Editing a minibinder against a DUF488 family protein

The target is a DUF488 family protein from Actinomycetota, possibly a single domain of it.

Target sequence: MTARVGYRRIYESATPQDGKRVLVDRLWPRGVSKEKAGLDAWLRDVAPSADLRRWYHHDPRRYDEFRRRYFAELEDSDHEAALERLRDLAARAKVTLLTATKDVDHSEAAALAEWLDGS

Starting binder sequence: RRRRASRAARRRYRRAFRRRFRQKFARELRARGVELSDEDGVRGIFEDIFEELLADPEFAGLTEDDIVELTAELQNELVQ

Here is the predicted structure of the unmutated complex.
């Protein structure tokens, strides 16, 4: 009976069903004001490393390997504080991870949601 | 302890940040051979420069709101 972690594009309209709205991109999304975003948190420190983001370049053919590398990064101490905050939110409410990435199913947010569900 | 920076001090920090960002951005475009039309390349440069500058003690006092506003301003100014 654990609350689910979902993911959506930040450019889609917020709904009450989103629960806690958490932006997980490293860079603030273009064209979005903080007021319109309606965020509960911006956890930019949970994002993949700069090297991994550059390597992945949002290429869906690389998504499986991207996932494996990102999951490994999430186990190191550099992401620990952000993950702890995210787990705390998810334990108390539905959480929706938000990203500006167009192909949302091959995004950092999708991978993170999967990792949180399997952990 | 809540500290309140003067409006003038915050404007100076933000001007310094923007000035250094512009200089680094120009250098990185040349060094990497990235065209402004390359959205992924430009985004990568933005990310790298933000990481570098936000690690600098000069800018340790910038708030999350400052980072959001500076990102939007610089994207509008430099990427159009």
């Amino acid at each position: 009976m654990t609350a689910r972690v979902g993911y959506r594009r930040i450019y889609e309209s917020a709904t009450p069903q989103d629960g806690k709205r958490v932006l997980v991109d490293r860079l603030w999304p273009r064209g979005v004001s903080k007021e319109k975003a309606g965020l509960d948190a911006w956890l930019r420190d949970v994002a993949p490393s700069a090297d991994l983001r550059r390597w992945y370049h949002h290429d869906p053919r690389r998504y499986d390997e991207f996932r494996r590398r990102y999951f490994a990064e999430l186990e190191d101490s550099d992401h620990e504080a952000a993950l702890e905050r995210l787990r705390d939110l998810a334990a108390r409410a539905k959480v929706t991870l938000l990203t500006a990435t167009k192909d949302v199913d091959h995004s950092e947010a999708a991978a993170l949601a999967e990792w949180l569900d399997g952990s | 302890r809540r500290r309140r920076a003067s409006r003038a001090a915050r404007r100076r920090y933000r001007r310094a940040f923007r000035r250094r960002f512009r200089q680094k951005f120009a250098r990185e475009l040349r060094a990497r051979g990235v065209e402004l039309s390359d959205e992924d390349g430009v985004r990568g440069i933005f990310e790298d420069i933000f990481e570098e500058l936000l690690a600098d003690p000069e800018f340790a006092g910038l708030t999350e709101d400052d980072i959001v506003e500076l990102t939007a301003e610089l994207q509008n100014e430099l990427v159009q």

Every structure here is a computer model, and every binding outcome is a prediction drawn from such models, not a measurement.

What happens if the starting binder takes D40N and Q75M? Its Asp40, in helix 2, grazes the target's His57, and its Gln75, in helix 3, rests against the target's Arg30. The variant ranks worse and is set aside. Asn40 still grazes His57, and Met75 meets both Trp28 and Arg30, but the binder shifts. Its Gln80 gains a backbone hydrogen bond to Arg30, while Phe46 and Thr71 leave the target's Leu27 and Glu64 loses its salt bridge to the target's Lys34. Those losses probably outweigh the gains.

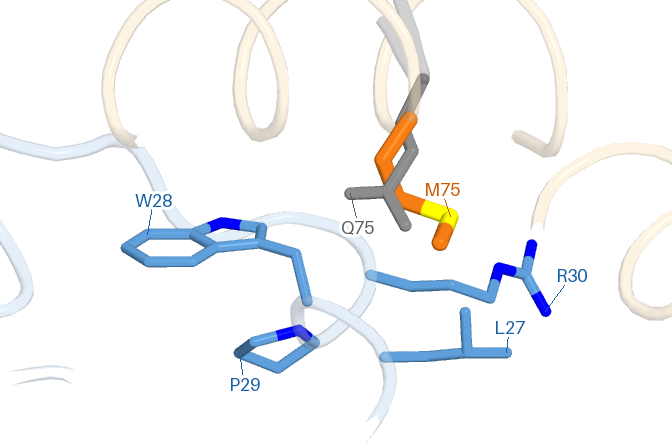
Q75M near target Leu27, Trp28, Pro29 and Arg30, with the old binder laid onto the new pose, the old side chain gray, the new one orange and target residues blue. In every panel, a dashed line is a polar contact in that particular model; the text counts only contacts that most of the models share.

How does R43F fare alone? The binder's Arg43, in helix 2, only brushes the target's Leu27 and His58. The edit is predicted to be severely damaging, and the binder finds no reliable placement. Such faint contacts do not explain so large an effect.

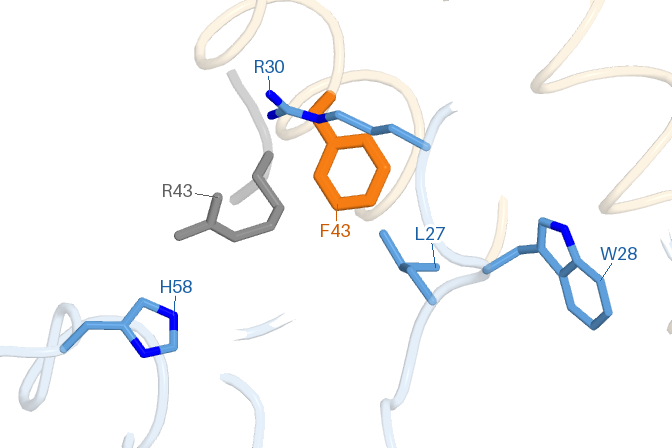
R43F beside target Leu27, Trp28, Arg30 and His58.

What about T71N with Q75R, both in helix 3? The binder's Thr71 lies against the target's Leu27 and Trp28, and Gln75 against Arg30. The calculation strongly disfavors the pair and yields no trustworthy complex. Asparagine may be too polar for that greasy patch, though the two edits cannot be judged separately here.

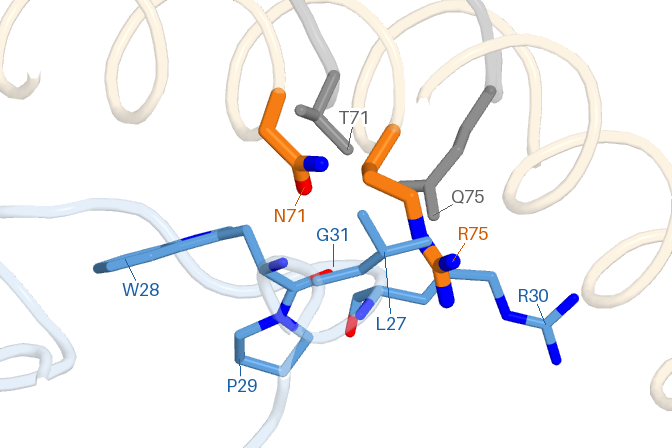
T71N and Q75R along the target loop from Leu27 to Gly31.

Where do E51P, D65E, I67A and N76K lead? The binder's Glu51 and Asp65 form salt bridges with the target's Arg26 and Lys34 respectively, Ile67 leans on its Trp42, and Asn76 has no lasting partner. This variant ranks far worse, with no dependable binding position. Proline removes a charge and tends to break helices, and alanine offers a tryptophan little surface, so either could contribute.

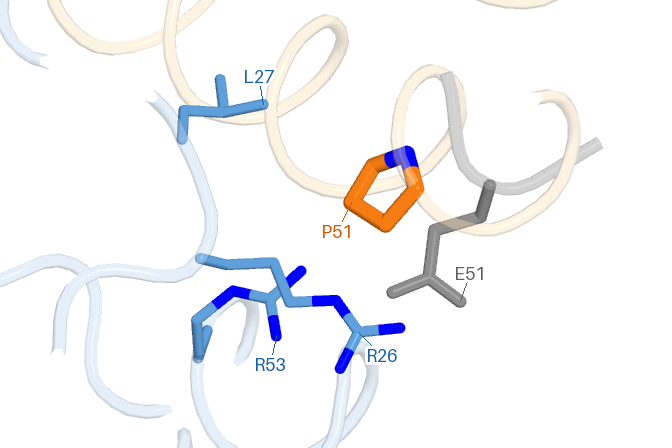
E51P near target Arg26, Leu27 and Arg53.

What does T71I do by itself, where the binder's threonine touches the target's Leu27 and Trp28? The variant is expected to be a much weaker binder, and the model cannot place it with confidence. Isoleucine would seem to suit those nonpolar neighbors, so the local chemistry offers no explanation.

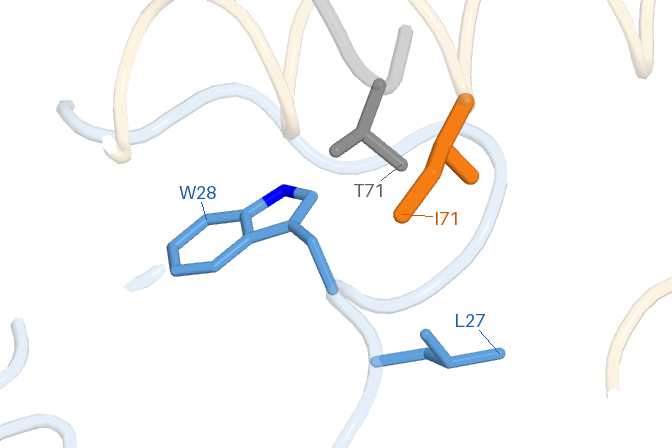
T71I next to target Leu27 and Trp28.

How do R43G, E51H, L54V and I67A work together? The binder's Arg43 skims the target's Leu27 and His58, Glu51 pairs with Arg26, Leu54 skims Arg44, and Ile67 sits against Trp42. The set ranks far worse and produces no credible complex, so the starting binder remains the best design so far. Losing an acid and trimming a hydrophobic contact are plausible causes, as is putting flexible glycine into a helix.

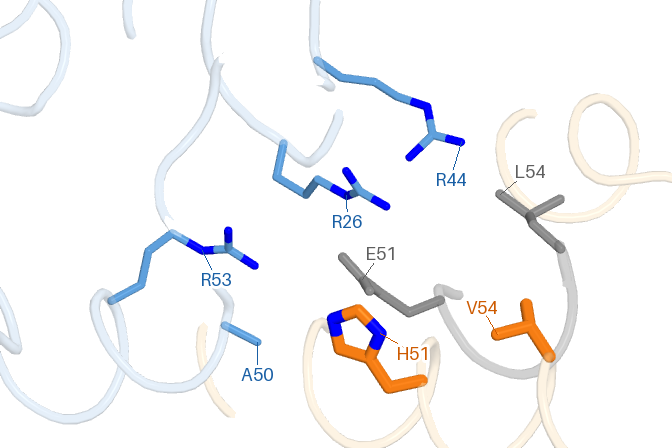
E51H and L54V near target Arg26, Arg44, Ala50 and Arg53.

What comes of Y13M, D40L, G44Y and Q75R? The binder's Tyr13, in helix 1, and Gly44, in helix 2, have no regular contact with the target, while Asp40 grazes His57 and Gln75 meets Arg30. The variant ranks better and becomes the best design so far, carrying all four edits forward.

Met13 stays clear of the target, but Leu40 settles against His57, Tyr44 against Arg54, and Arg75 against Leu27 and Arg30. Elsewhere, the binder's Glu47 trades its Leu27 contact for a salt bridge to Arg54, Glu51 adds one to the target's Arg44, and Val68 reaches Lys34. A broader contact surface along helix 2 may be what helps, though no single edit can claim the credit.

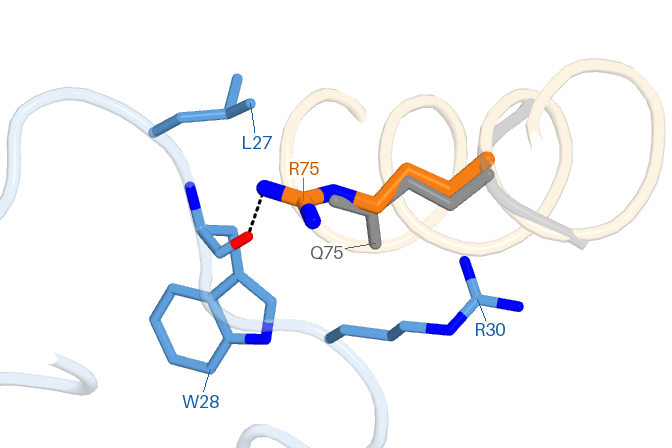
Q75R beside target Leu27, Trp28 and Arg30.

Do the conservative edits L54I and E64D make a difference? The binder's Leu54 lightly touches the target's Arg44, and Glu64 pairs with Lys34 while resting on Trp42. The calculation disfavors the variant, which is dropped. Ile54 brushes the target's Arg26 and Arg44, and the shorter Asp64 leaves its old partners to pair with Arg44. The binder's Glu51 lies closer against Arg26 but loses its bridge to Arg44, and Glu47 loses its bridge to Arg54. Keeping a charge, it appears, need not keep the network around it.

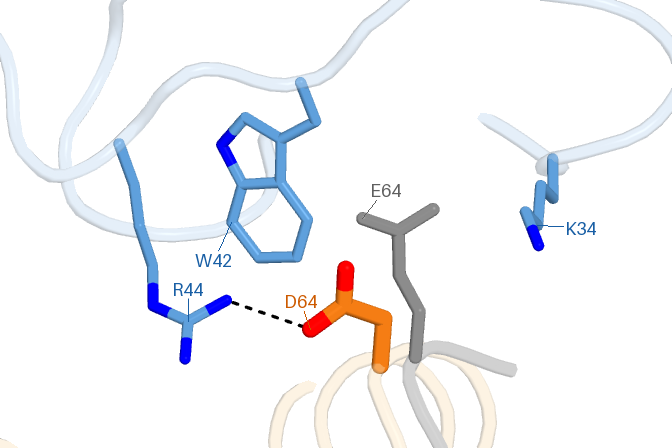
E64D among target Lys34, Trp42 and Arg44.

What does T71I do in the present background, with the binder's Thr71 still against the target's Leu27 and Trp28? This time it is predicted to be advantageous, and it joins the best design so far. Ile71 keeps the same partners, although the binder's Arg75 slips off Leu27. Replacing a hydroxyl with hydrocarbon probably improves the match to this nonpolar patch. Since the same edit hurt the starting binder, the benefit seems to depend on the edits adopted in between, perhaps because they seat the binder more securely.

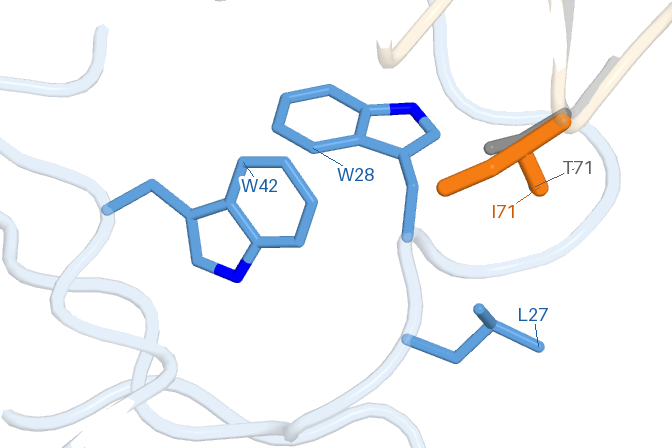
T71I with target Leu27, Trp28 and Trp42.

What follows from L40S, where the binder's leucine lies against the target's His57? The variant is expected to be a weaker binder, so leucine stays. Ser40 does form a hydrogen bond to His57. That bond, which must compete with water, is apparently worth less than leucine's broader contact with the ring.

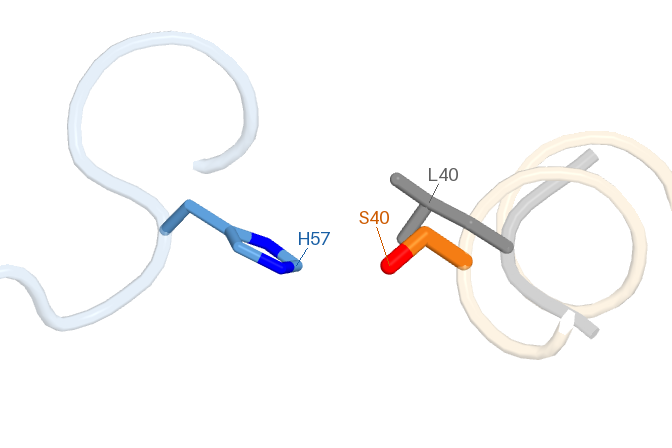
L40S beside target His57.

How does the binder respond to Y44P, D48Q, D65R and Q80T? Its Tyr44 lies along the target's Arg54 and shares a backbone hydrogen bond with it, Asp48 pairs with the same arginine, Asp65 pairs with Lys34, and Gln80 grazes Arg30. The combination is predicted to be highly damaging, leaving no convincing complex. Likely culprits are the proline in helix 2, the neutralized acid at 48, and a positive charge at 65 facing a lysine.

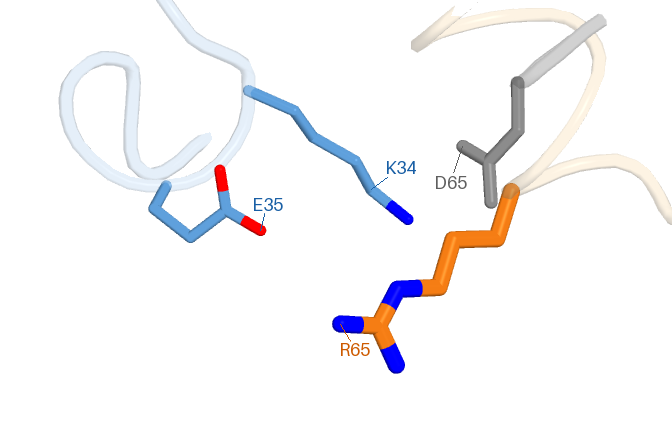
D65R near target Lys34 and Glu35.

And E64H with I67T? The binder's Glu64 forms a salt bridge with the target's Lys34 and presses against both it and Trp42, which Ile67 also touches. The variant ranks far worse, and its placement is uncertain. Histidine lacks the negative charge and threonine is smaller and more polar than isoleucine, so together they may undo this end of helix 3's contact.

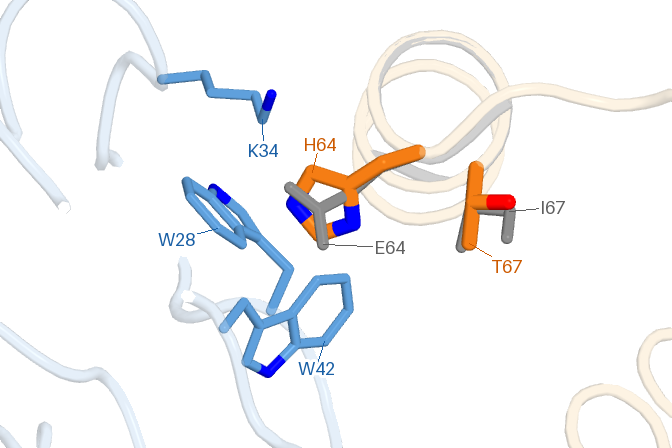
E64H and I67T near target Trp28, Lys34 and Trp42, with the variant laid onto the earlier design's pose.

What if L40V and E51D each shorten a side chain? The binder's Leu40 rests on the target's His57, and Glu51 bridges to its Arg26 and Arg44. The calculation strongly disfavors the pair, and neither edit is kept. Yet Val40 still meets His57, Asp51 retains its bridges and adds Arg53, and the binder's Glu47 and Arg75 regain Leu27. The contacts do not account for the result, although valine and aspartate both generally suit helices less well than the residues they replace.

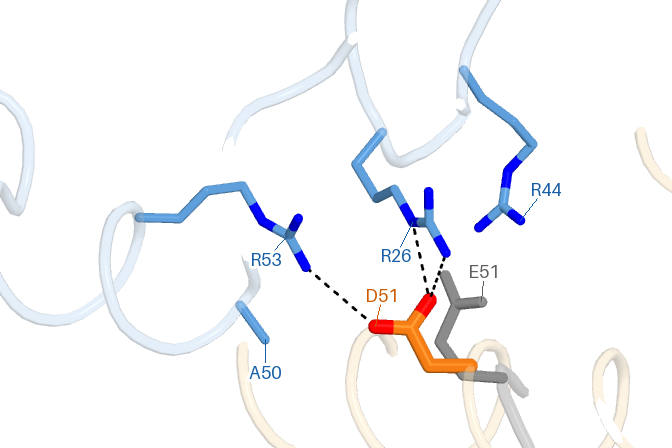
E51D among target Arg26, Arg44, Ala50 and Arg53.

How does R43F fare now, accompanied by V79L? The binder's Arg43 just reaches the target's His57, and Val79, in the tail, just reaches Arg30. The variant is expected to be a stronger binder, and both edits enter the best design so far. Phe43 lies against the target's Leu27, while Leu79 has no lasting contact. The ring probably helps by covering more of that leucine, but the edits are not separated, and R43F alone hurt the starting binder, so context again seems to matter.

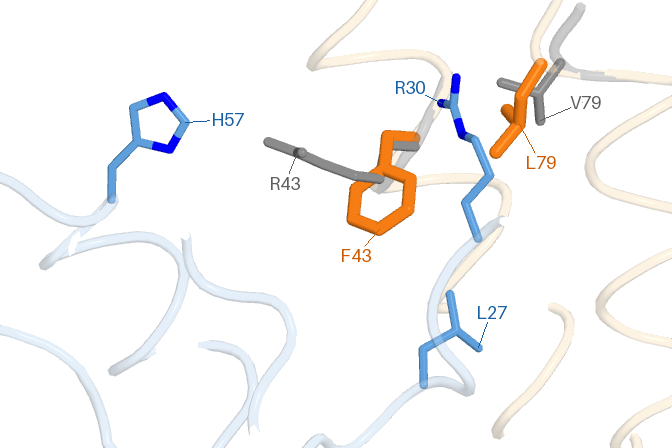
R43F and V79L with target Leu27, Arg30 and His57.

What happens when L40D and Y44G restore two starting residues? The binder's Leu40 contacts the target's His57, and Tyr44 holds Arg54 through close contact and a backbone hydrogen bond. The variant ranks worse and is discarded. Asp40 touches and hydrogen-bonds to His57, and the binder's Phe50 gains Leu27. Gly44 keeps the backbone bond but has no ring to lay along the arginine. This suggests that nonpolar bulk at one or both positions is useful.

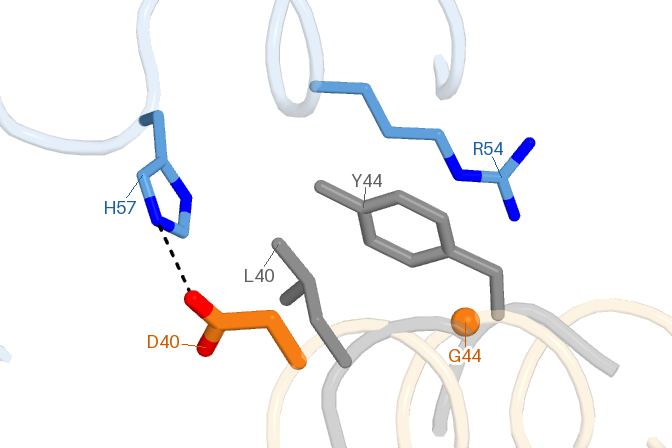
L40D and Y44G beside target Arg54 and His57.

What is the effect of Y44F, E47M, D65N and I71E? The binder's Tyr44 lies along the target's Arg54, Glu47 pairs with Arg53 and Arg54, Asp65 pairs with Lys34, and Ile71 covers Leu27 and Trp28. A much weaker binder is predicted, with no well-defined position on the target. Removing acids from basic partners and pushing a charge into a hydrophobic patch are likelier causes than losing the tyrosine's hydroxyl, though none is tested alone.

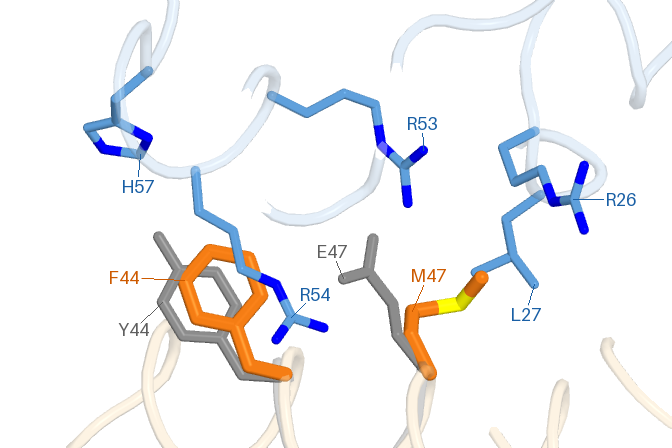
Y44F and E47M near target Arg26, Leu27, Arg53, Arg54 and His57, with the variant laid onto the earlier design's pose.

What about F43E, which puts an acid where the binder's ring meets the target's Leu27? The edit is disfavored by the calculation, and phenylalanine remains. Glu43 forms a salt bridge with the target's Arg30 but gives up Leu27. In this background, covering the leucine seems more valuable than adding an ion pair.

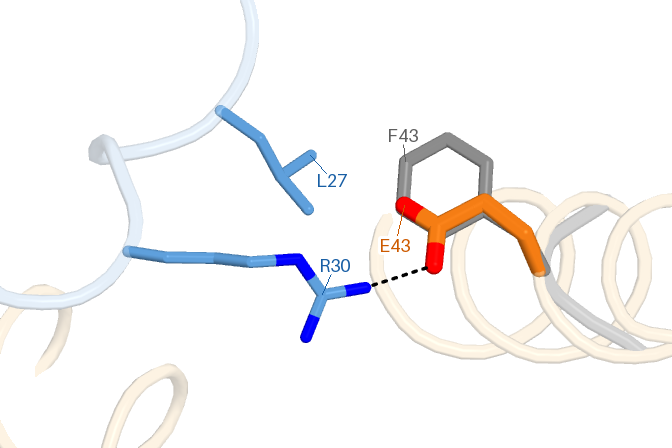
F43E with target Leu27 and Arg30.

Does I71V change anything, given that the binder's isoleucine sits against the target's Leu27 and Trp28? It is predicted to be tolerated, ranking about the same, and the best design so far keeps isoleucine. Val71 touches the same residues, so a branched nonpolar side chain appears to serve even with one carbon fewer.

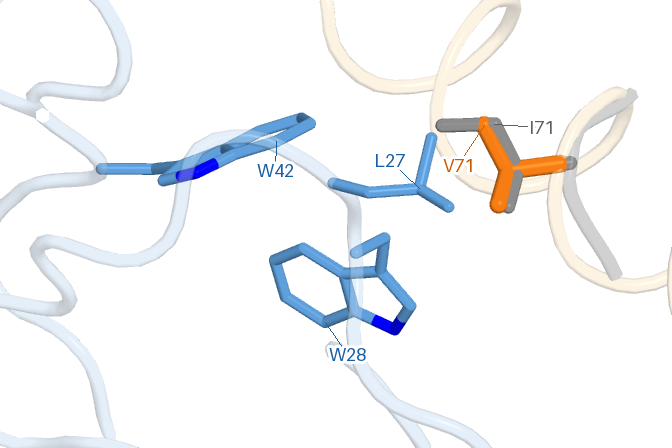
I71V with target Leu27, Trp28 and Trp42.

How do E51S and I71S fare? The binder's Glu51 pairs with the target's Arg26 and Arg44, and Ile71 lies against Leu27 and Trp28. The variant ranks far worse and is not kept. Ser51 only grazes Arg26, and Ser71 only grazes Trp28. The binder's Glu47 picks up Leu27 but loses its bridge to Arg54, Tyr44 loses its backbone bond to that arginine, and Glu64 fits less closely against Lys34. Weakening an anchor on both helices probably loosens the wider interface.

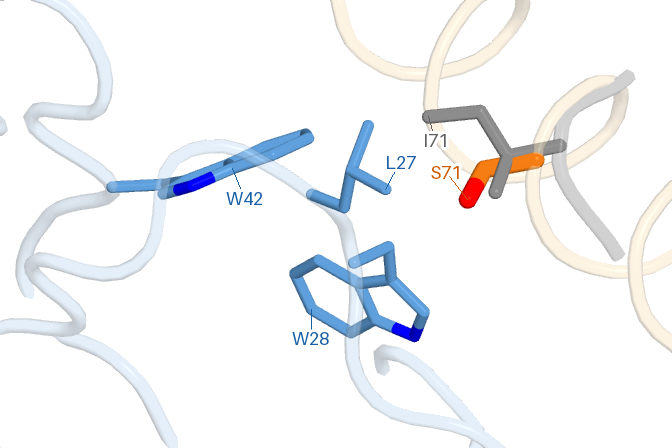
I71S with target Leu27, Trp28 and Trp42.

The best design overall carries Y13M, D40L, R43F, G44Y, T71I, Q75R and V79L. It ranks far better than the starting binder, and its interface is modeled with confidence.

Final binder sequence: RRRRASRAARRRMRRAFRRRFRQKFARELRARGVELSDELGVFYIFEDIFEELLADPEFAGLTEDDIVELIAELRNELLQ

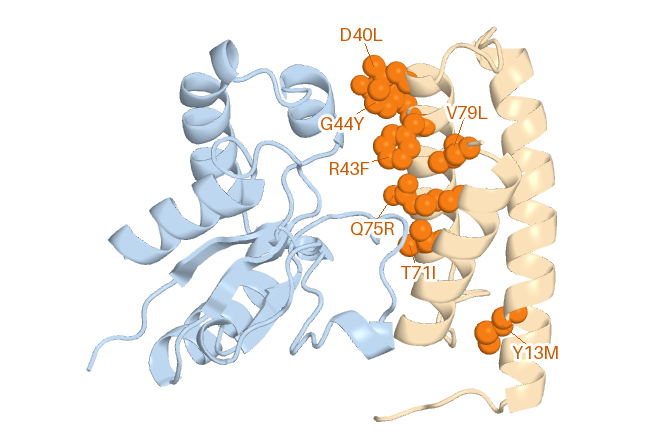
The whole final complex, with the target pale blue, the binder pale orange and the side chains that differ from the start as orange spheres.

What, then, does this target want? The predictions favor a binder whose helices 2 and 3 cover the target's Leu27, Trp28 and Trp42 with nonpolar side chains. The binder's Phe43 and Phe46 meet Leu27, Ile67 and Val68 meet Trp42, and position 71 spans Leu27 and Trp28, where isoleucine and valine do about equally well. At the edge, the favored design sets Leu40 against the target's His57, Tyr44 along Arg54, and Arg75 against Arg30, where it hydrogen-bonds to the Trp28 backbone despite the nearby like charge.

Around that core, the predictions favor acids facing the target's basic residues. The binder's Glu47 pairs with Arg53 and Arg54, Asp48 with Arg54, Glu51 with Arg26 and Arg44, and Glu64 and Asp65 with Lys34. Variants that shorten, neutralize or reverse these acids all rank worse, though each carries other edits too.

The calculations also argue against prolines in helix 2 and against trading nonpolar contact for polar side chains at binder positions 40, 43, 67 and 71, even when a hydrogen bond or salt bridge is gained. The evidence is most direct at 40 and 43. The preference for Phe43 and Ile71 is conditional, since both are disfavored in the starting binder and appear in better-ranked designs only once Met13, Leu40, Tyr44 and Arg75 are in place.